Side-chain changes in an antibody Fv modelled against a PqqD family protein

The target was a PqqD family protein from Lactobacillales, and the sequence used may represent a single domain of it. The site spanned a helical face bearing both charged and hydrophobic residues, together with neighbouring strands and loops. All structures and effects on binding were computed, not measured.

Target sequence: MFELLLDTEFLTFSDQAVLVKEGYIFEINETGEEIIRMIIKGNDIDDIKLYLFEKFNVVDKHELDNDVDNFVEFLLKNELARRVL

Starting Fv: VH: EVQLVESGPALVKPTQTLTLTCSFSGFSLSTRGIALSWIRQPPGKALEWLALIYYDEDSNYITYSSSLKTRLTISKDTSKSQVVLTMTNMDPVDTATYYCARLVYDKSRNSESFDLWGRGTLVTVSS VL: QPVLTQPPSASGTPGQRVTISCSGSSSNIGRYGVSWYQQVPGTAPKLLIYGDDERPSGVPDRFSGSKSATSASLAISGLQSEDEADYYCAAEDTSLGEYFVFGGGTKLTVL

Computed backbone of the complex, before any changes:
């Protein structure tokens, strides 16, 4: 389980999404935006992987799983999110 | 018994700050996939979303309507099972019925909806 | 700012089928599930449809929802006089910080 930290802002524009923390701006793509919205709603990583696999008609599930894991690791590394037990 | 009850002043003067309280019972706001939201409706006009708060025990996510965000603050009072909205610099155009509503998330559809509404409280801003 | 567009009014006679449209964009209806609300004058809104086409418990099956691309539709079959109300569509939105948006509402008159 993951959650955004309280001081992380999620902002969306018509063709751009960003996370903002302490004045730093992190641009995220459409897939990253969906992952963030699903984290906010309380999905775990397996829920997110399953949804993205179905929504984007993914051919390579292994590559999708790695992309999701890498994005979550990016969030943790930059202190934009934390693990919840 | 699941309930939402709005409370606050019926009449506010221009420039004053409005404070509205939503008291909830019969569910936990710390449950994942549940949020509380404020929605208003001017007399004879459409519904307008104002703000929401997702609350988890250790964190929360808050967002506001972009046109009103500089005037709005939403918070939770954890000791009282309440969510509070403040709106600064009230104006006669802010006269509306203010609703508290529960937003619930359906994982199978990846969709959110307001499944529970308070009966609303009319706030009139005098000229 | 994208807004969900509904016809301002609709009408029908008892027993007829009426549809109410909701036109959105790729930032809302094209990405997220649509919900529909009934508001009888003087009362709070009530959830009729969620997730495009699901009915909560207690909502008659003569209410149905559908979605195609960026548009959604509420259908009421077997129209009854108590169906006279305002109807709103709503969805999550990704544009310009509006997390959730409502349509402008449709006043349904039963003739």
């Amino acid at each position: 389980m993951f959650e955004l930290l309280l001081d992380t802002e999620f902002l969306t524009f018509s063709d751009q999404a960003v996370l903002v923390k302490e004045g730093y701006i992190f641009e995220i793509n459409e897939t990253g935006e969906e992952i963030i919205r699903m984290i906010i709603k309380g999905n775990d990583i397996d829920d997110i992987k399953l949804y993205l696999f179905e929504k984007f008609n993914v051919v390579d599930k292994h590559e999708l799983d790695n992309d999701v894991d890498n994005f979550v690791e990016f969030l943790l590394k930059n202190e934009l999110a934390r693990r919840v037990l | 018994e699941v309930q939402l009850v709005e409370s606050g002043p019926a009449l506010v003067k221009p420039t004053q700050t409005l404070t509205l309280t939503c008291s909830f019972s019969g569910f936990s706001l710390s449950t994942r996939g549940i949020a509380l939201s404020w929605i208003r409706q001017p007399p004879g006009k459409a519904l307008e979303w104002l703000a929401l708060i997702y609350y988890d025990e250790d964190s929360n996510y808050i967002t506001y309507s972009s046109s009103l965000k500089t005037r709005l603050t939403i918070s939770k009072d954890t000791s009282k099972s309440q969510v509070v909205l403040t709106m600064t610099n009230m104006d006669p155009v802010d006269t509306a019925t203010y609703y508290c509503a529960r937003l619930v998330y359906d994982k199978s559809r990846n969709s959110e909806s307001f499944d529970l509404w308070g009966r609303g409280t009319l706030v009139t801003v005098s000229s | 700012q994208p807004v969900l567009t509904q016809p301002p009014s609709a009408s029908g006679t008892p027993g007829q089928r009426v549809t109410i449209s909701c036109s959105g964009s790729s930032s809302n209806i094209g990405r997220y599930g649509v919900s529909w609300y009934q508001q009888v004058p003087g009362t709070a809104p009530k959830l009729l449809i969620y997730g495009d086409d699901e009915r909560p418990s207690g909502v008659p099956d003569r209410f149905s929802g559908s979605k195609s691309a960026t548009s959604a539709s509420l259908a009421i079959s077997g129209l009854q006089s108590e169906d006279e109300a305002d109807y709103y569509c709503a969805a999550e939105d990704t544009s310009l910080g509006e997390y959730f948006v409502f349509g402008g509402g449709t006043k349904l008159t039963v003739l």

Residues are numbered sequentially along each chain, not by an antibody scheme. Binder residues are marked heavy or light, and their contact partners belong to the target. The starting Fv served as the initial running best.

Heavy Glu112Leu, in CDR-H3, made the modelled interaction weaker. The glutamate had lain against target Lys41, and with leucine the complex could not be placed reliably. Removing a negative charge beside that lysine was the likely cost.

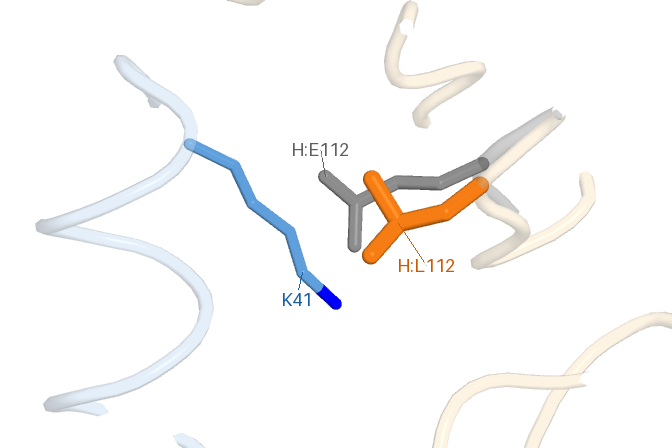
Heavy Glu112Leu near target Lys41, overlaid on the earlier pose, with the old side chain gray, the new one orange and target residues blue. In every panel, a dashed line is a polar contact in that particular model; the text counts only contacts that most of the models share.

Heavy Arg32Phe, in CDR-H1, was predicted to diminish binding. The arginine had formed a salt bridge with target Glu3 while resting on Met1 and Gly42. The variant had no dependable pose, but a phenyl ring can supply neither the charge nor the hydrogen bonds of arginine.

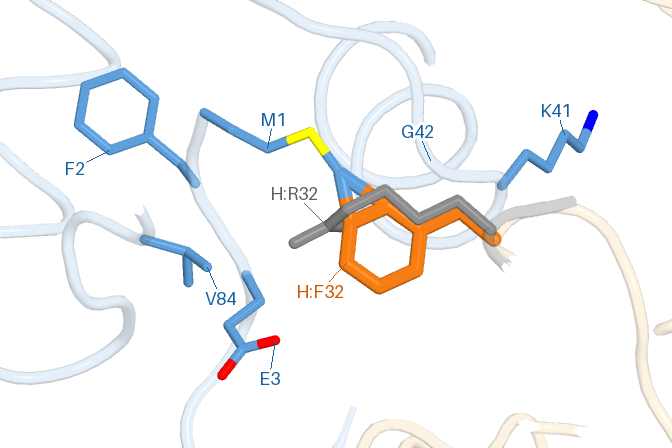
Heavy Arg32Phe with target Met1, Glu3 and Gly42.

With heavy Asp58Ser, heavy Asn110Phe and light Thr94Arg, the modelled interface improved, and this design became the running best. Ser58 removed a negative charge from near target Glu3. In CDR-H3, heavy Phe110 gave up the asparagine's hydrogen bond to Tyr51 but packed across Met38, Asp47, Leu50 and Tyr51, a largely hydrophobic helical patch. In CDR-L3, light Arg94 traded a backbone hydrogen bond to Thr12 for salt bridges with Glu30, Glu33 and Glu34. Each change made chemical sense, but their shares could not be separated.

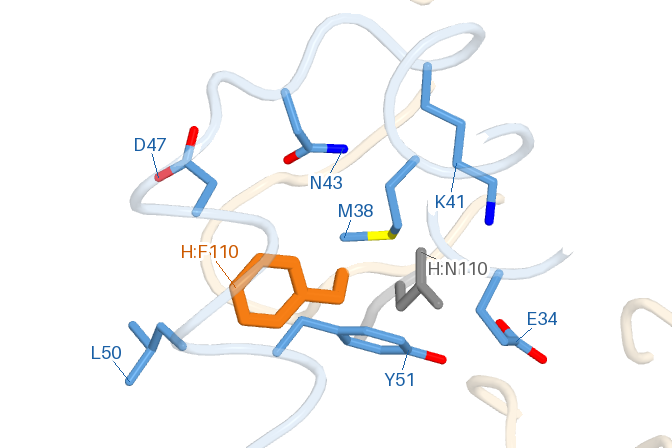
Heavy Asn110Phe with target Met38, Asp47, Leu50 and Tyr51.

Combining heavy Tyr105Gly, heavy Phe110Asp and light Tyr32Asp made the modelled interaction much weaker. Heavy Tyr105 had covered target Lys41 and hydrogen-bonded to Asn43, Phe110 had occupied the hydrophobic patch, and light Tyr32 had hydrogen-bonded to Glu34. No reliable pose remained. The design lost aromatic surface and put acids at positions facing Asp47 and Glu34, either of which could have been damaging.

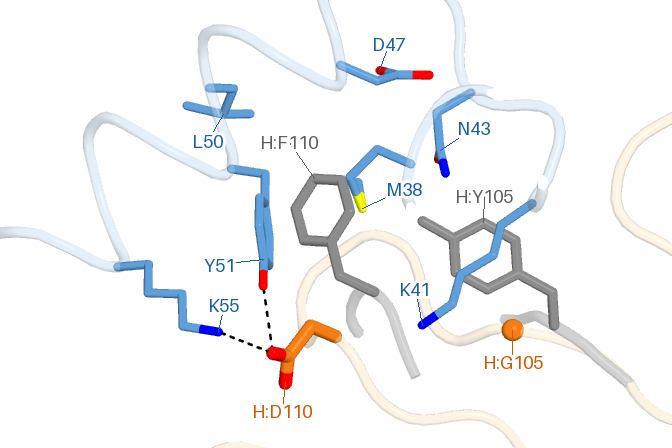
Heavy Phe110Asp and Tyr105Gly with target Met38, Lys41, Asn43, Asp47 and Tyr51.

Heavy Glu112Asp left predicted binding essentially unchanged and was not kept at this stage. The shorter acid formed a salt bridge with target Lys41 where glutamate had only packed, but light Arg94 lost its bridge to Glu34 and heavy Arg32 left Met1. Taken with the leucine result, this suggested that charge mattered more than length here.

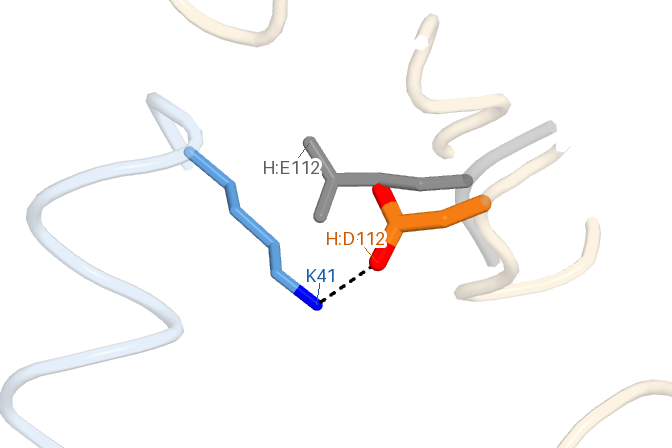
Heavy Glu112Asp beside target Lys41.

Heavy Ser111Ala, heavy Glu112Asp and light Glu98Trp together were predicted to boost binding, and all were carried into the new running best. Position 111 made no persistent contact before or after, and Asp112 again paired with target Lys41. In CDR-L3, light Trp98 packed against Phe10 and Arg37, where the glutamate had held nothing steadily. The pose shifted, bringing light Tyr32 onto Arg37 and letting light Arg94 hydrogen-bond to the backbone of Phe13 and Ser14, though it lost Glu34. Because Asp112 alone had been neutral, the tryptophan, whose broad ring suits both aromatic and arginine neighbours, was a plausible but unproven source of the gain.

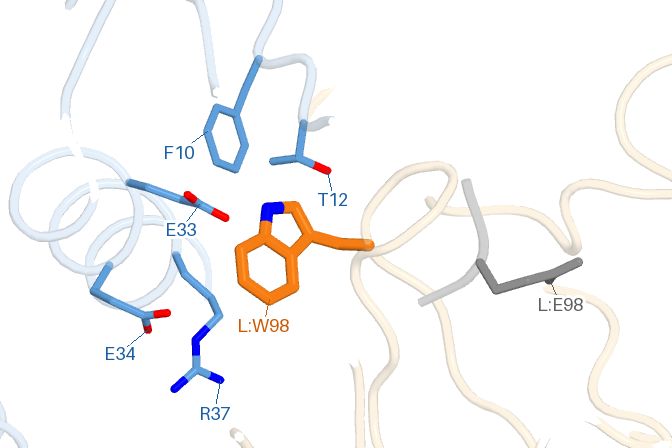
Light Glu98Trp with target Phe10 and Arg37, the old binder overlaid on the new pose.

The modelled interface deteriorated sharply with heavy Gly33Arg, Asn60Glu and Tyr105Phe. Heavy Gly33 had made a backbone-to-backbone hydrogen bond with target Lys41, Tyr105 had hydrogen-bonded to Asn43, and Asn60 had no stable partner. The variant could not be positioned with confidence. A bulky cation may have crowded the close approach to Lys41, and phenylalanine lacks the tyrosine hydroxyl, but neither effect was tested alone.

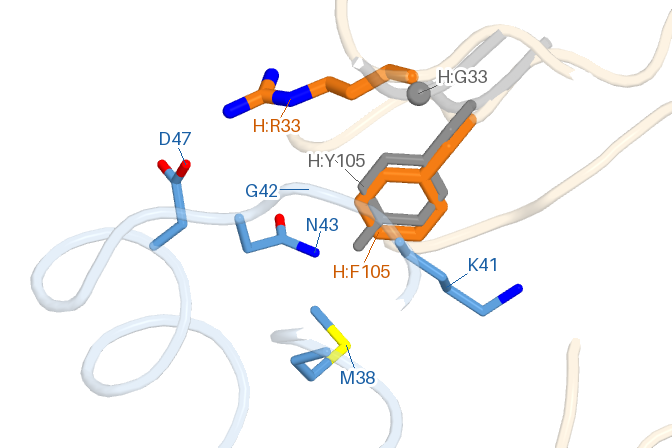
Heavy Tyr105Phe and Gly33Arg near target Lys41 and Asn43, overlaid on the earlier pose.

Heavy Tyr61Arg with light Tyr32Met and Gly97Glu was predicted to diminish binding greatly. In CDR-H2, heavy Arg61 kept the tyrosine's contact with target Ile40 and reached Leu4, but this set a charge against hydrophobic side chains. Light Met32 lost the hydrogen bond to Glu34 and the packing on Arg37, while position 97 only grazed Thr12 in either form. Light Arg31 and Arg94 also came near the like charges of Lys55 and Arg37, respectively.

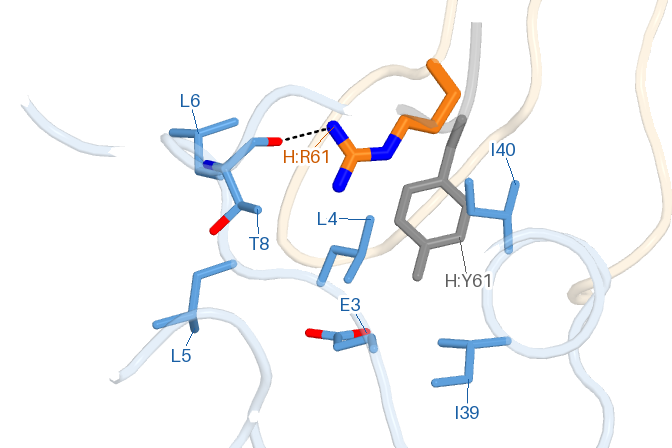
Heavy Tyr61Arg with target Leu4 and Ile40.

Heavy Phe110Thr alone made the modelled interaction far weaker. The phenyl ring had spanned target Met38, Asp47, Leu50 and Tyr51, and with threonine no pose was trustworthy. This isolated the importance of Phe110 in the running best, presumably because a short, branched side chain could not cover the same patch.

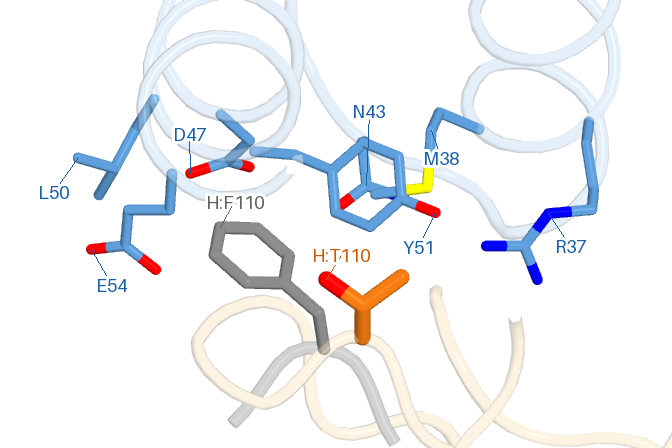
Heavy Phe110Thr near target Met38, Asp47, Leu50 and Tyr51, overlaid on the earlier pose.

A design carrying heavy Lys107Val, light Arg31Glu and light Tyr32Phe gave a weaker modelled interaction. Heavy Val107 still touched target Asp47 but could not keep the lysine's salt bridge. In CDR-L1, light Glu31 gained a bridge to Lys55, yet faced Glu34 with a like charge where arginine had paired with it. Light Phe32 held neither Glu34 nor Arg37, suggesting that the hydroxyl had helped anchor the ring. Light Arg94 regained Glu34 but lost its backbone partners Phe13 and Ser14.

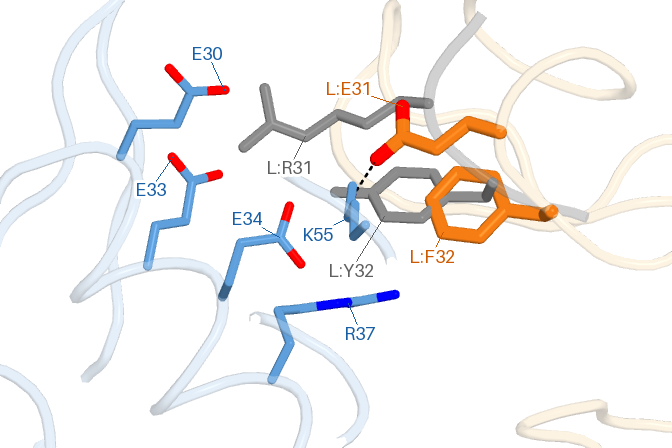
Light Arg31Glu and Tyr32Phe with target Glu34, Arg37 and Lys55.

With heavy Arg32Glu, heavy Ser58Gln and light Arg94Pro, the modelled interface deteriorated. Heavy Glu32 retained target Gly42 but lost Met1 and the bridge to Glu3. Light Pro94 merely brushed Arg37, whereas arginine had paired with Glu33 and bonded along the Thr12 to Ser14 stretch. Salt bridges from heavy Lys107 and light Arg31 also disappeared. A new hydrogen bond from heavy Gln58 to Arg82 apparently did not compensate.

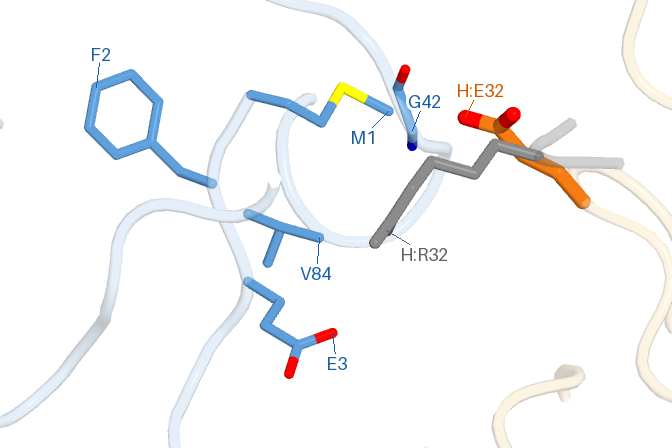
Heavy Arg32Glu with target Met1, Glu3 and Gly42.

The single change light Tyr32Thr was predicted to diminish binding. Threonine kept neither the hydrogen bond to target Glu34 nor the packing on Arg37. Nearby, light Glu92 lost its bridge to Arg37, and light Arg94 moved from the Phe13 and Ser14 backbone towards Glu34 and Arg37. A hydroxyl alone was thus not enough, and the tyrosine's reach and ring seemed to help organize the neighbouring contacts.

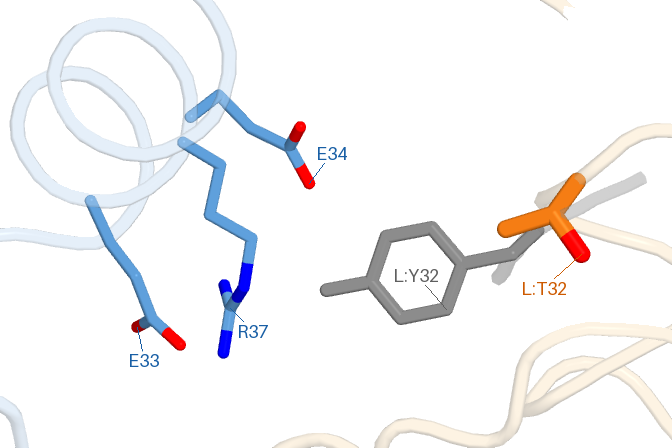
Light Tyr32Thr with target Glu33, Glu34 and Arg37.

Heavy Tyr54Phe, heavy Ser59Gln and light Glu92Pro made the modelled interaction much weaker. In CDR-H2, heavy Tyr54 had rested on target Ile40 and Ser59 had only skimmed Leu6, while light Glu92 had bridged both Arg37 and Lys41. No credible pose was obtained. Proline removed that charge pairing and may have distorted CDR-L3, making it a likely contributor, although the heavy changes could not be excluded.

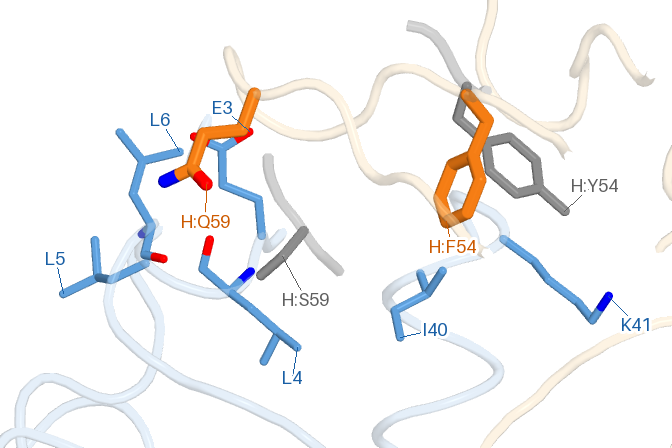
Heavy Tyr54Phe and Ser59Gln near target Leu6 and Ile40, overlaid on the earlier pose.

Heavy Tyr54Leu, heavy Lys107Ser and light Tyr32Gln were predicted to diminish binding markedly. Heavy Leu54 preserved the contact with target Ile40, but Ser107 lost the bridge to Asp47. Light Gln32 gave up Glu34 and Arg37 for marginal contact with Lys41 and Tyr51. As with threonine at that position, light Glu92 let go of Arg37 and light Arg94 left the Phe13 and Ser14 backbone, again pointing to a supporting role for the tyrosine.

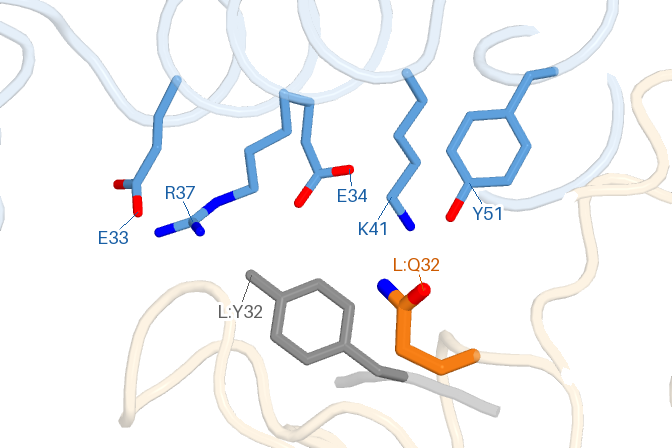
Light Tyr32Gln with target Glu34, Arg37, Lys41 and Tyr51.

When heavy Arg32Leu and Tyr54Leu were combined with light Gly97Thr, the modelled interface deteriorated. Heavy Leu32 still lay on target Met1 and Gly42 but lacked the bridge to Glu3. Heavy Leu54 stayed on Ile40, and light Thr97 made only glancing contact with Phe10, Leu11 and Thr12. Together with the phenylalanine and glutamate variants, this suggested that heavy position 32 needed arginine's polar end as well as its packing.

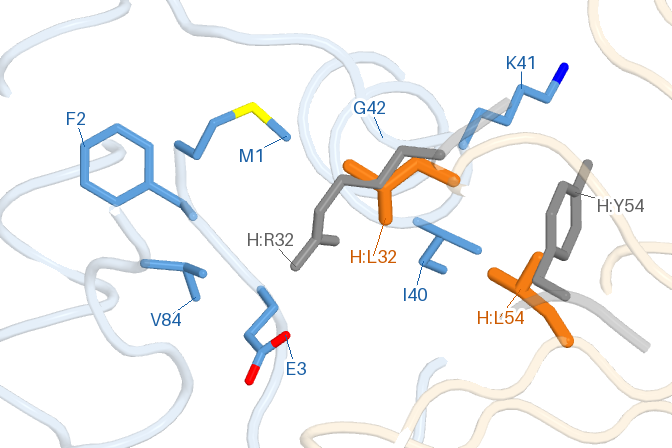
Heavy Arg32Leu and Tyr54Leu with target Met1, Glu3, Ile40 and Gly42.

The light changes Arg31Asn, Arg94Ser and Trp98Pro produced a far weaker modelled interaction. Asn31 lost the bridge to target Glu34, and Ser94 lost both Glu33 and the hydrogen bonds along Thr12 to Ser14. Pro98 still met Arg37 but no longer reached Phe10. The light chain had thus given up its positive charges facing the acidic helix and an aromatic contact at once.

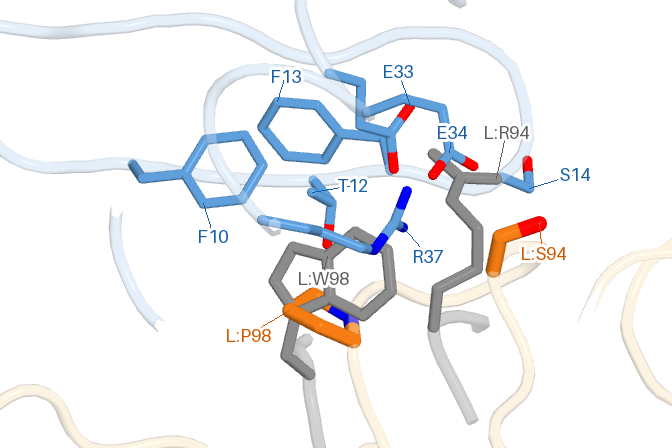
Light Trp98Pro and Arg94Ser with target Phe10, Phe13, Glu33 and Arg37.

Heavy Tyr55Leu, in CDR-H2, was predicted to boost binding and was retained in the running best. Neither side chain made lasting contact with the target, so direct contacts did not explain the gain. Heavy Arg32 left Met1 and formed hydrogen bonds to the backbone of Phe2 and Ile39, while light Arg94 lost its bond to Ser14. The smaller residue may have let the adjacent loops settle differently.

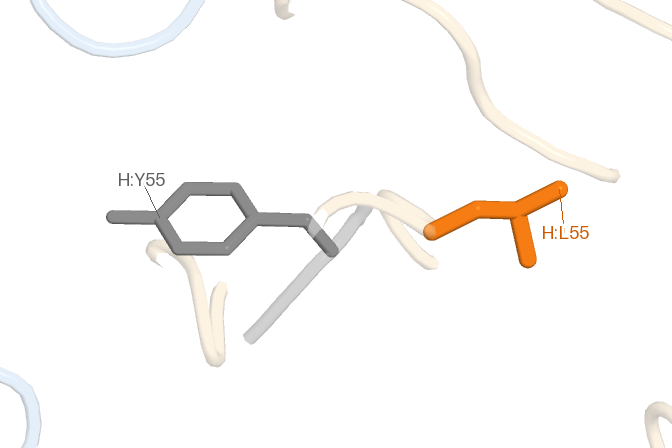
Heavy Tyr55Leu, with the old binder overlaid on the new pose and no target residue near enough to draw.

Light Arg31Phe, Arg94Ser and Trp98Glu made the modelled interaction weaker. Phe31 lay against target Glu34, Lys55 and Phe56 and bonded through its backbone to Lys55, but gave up the bridges to Glu30 and Glu34. Ser94 and Glu98 had no steady partners, whereas arginine had held Glu33, Phe13 and Gln16, and tryptophan had covered Phe10, Thr12, Arg37 and Lys41. Light Tyr32 and Glu92 also lost Arg37. The new aromatic packing apparently could not replace this network.

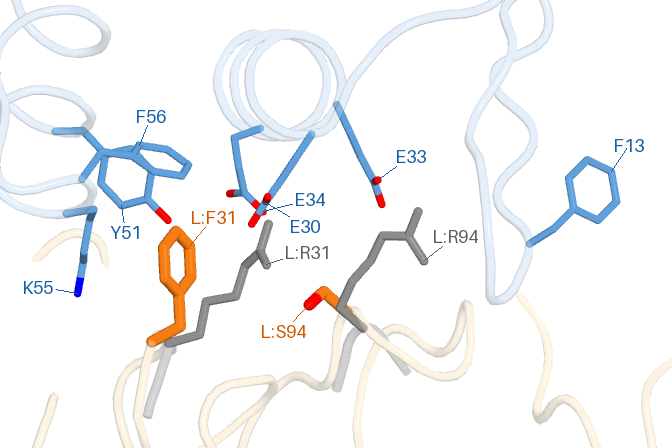
Light Arg31Phe and Arg94Ser with target Glu30, Glu33, Glu34, Lys55 and Phe56.

The best design overall carried heavy Tyr55Leu, Asp58Ser, Asn110Phe, Ser111Ala and Glu112Asp, with light Thr94Arg and Glu98Trp. Its interface was modelled with confidence, and its predicted binding was far stronger than that of the starting Fv.

Best design: VH: EVQLVESGPALVKPTQTLTLTCSFSGFSLSTRGIALSWIRQPPGKALEWLALIYLDESSNYITYSSSLKTRLTISKDTSKSQVVLTMTNMDPVDTATYYCARLVYDKSRFADSFDLWGRGTLVTVSS VL: QPVLTQPPSASGTPGQRVTISCSGSSSNIGRYGVSWYQQVPGTAPKLLIYGDDERPSGVPDRFSGSKSATSASLAISGLQSEDEADYYCAAEDRSLGWYFVFGGGTKLTVL

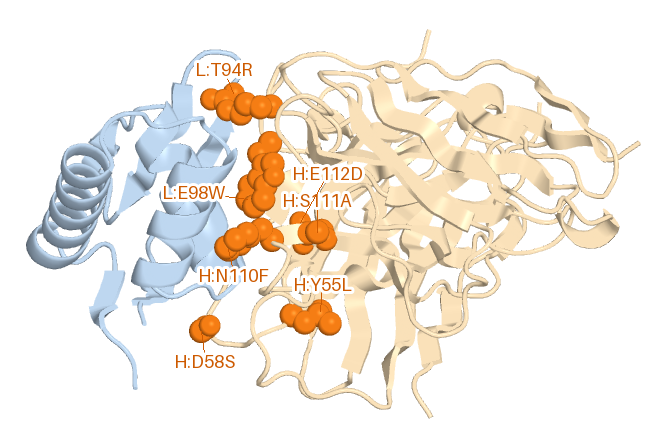
The whole final complex, with the target pale blue, the binder pale orange and side chains that differ from the start as orange spheres.

The predictions favored a binder that combined aromatic packing with charges matched to each part of the site. They favored phenylalanine at heavy 110 over the target's Met38, Leu50 and Tyr51 patch, and tryptophan at light 98 against Phe10 and Arg37. Arginines at light 31 and 94 suited the acidic helix of Glu30, Glu33 and Glu34, while acids at light 92 and heavy 112 suited Arg37 and Lys41. Heavy Arg32 lay beside Glu3 and bonded to the target backbone, and heavy Lys107 paired with Asp47. Tyrosines completed the interface: light 32 at Glu34 and Arg37, heavy 105 at Lys41 and Asn43, and heavy 54 and 61 on Ile40. Away from the contact surface, leucine was preferred to tyrosine at heavy 55.

The predictions disfavored a small polar residue at heavy 110, loss of the acid at heavy 112, and every replacement tried for heavy Arg32 or light Tyr32. Designs that removed or reversed the other paired charges, or put proline into CDR-L3, also fared worse, although that evidence came only from combined changes.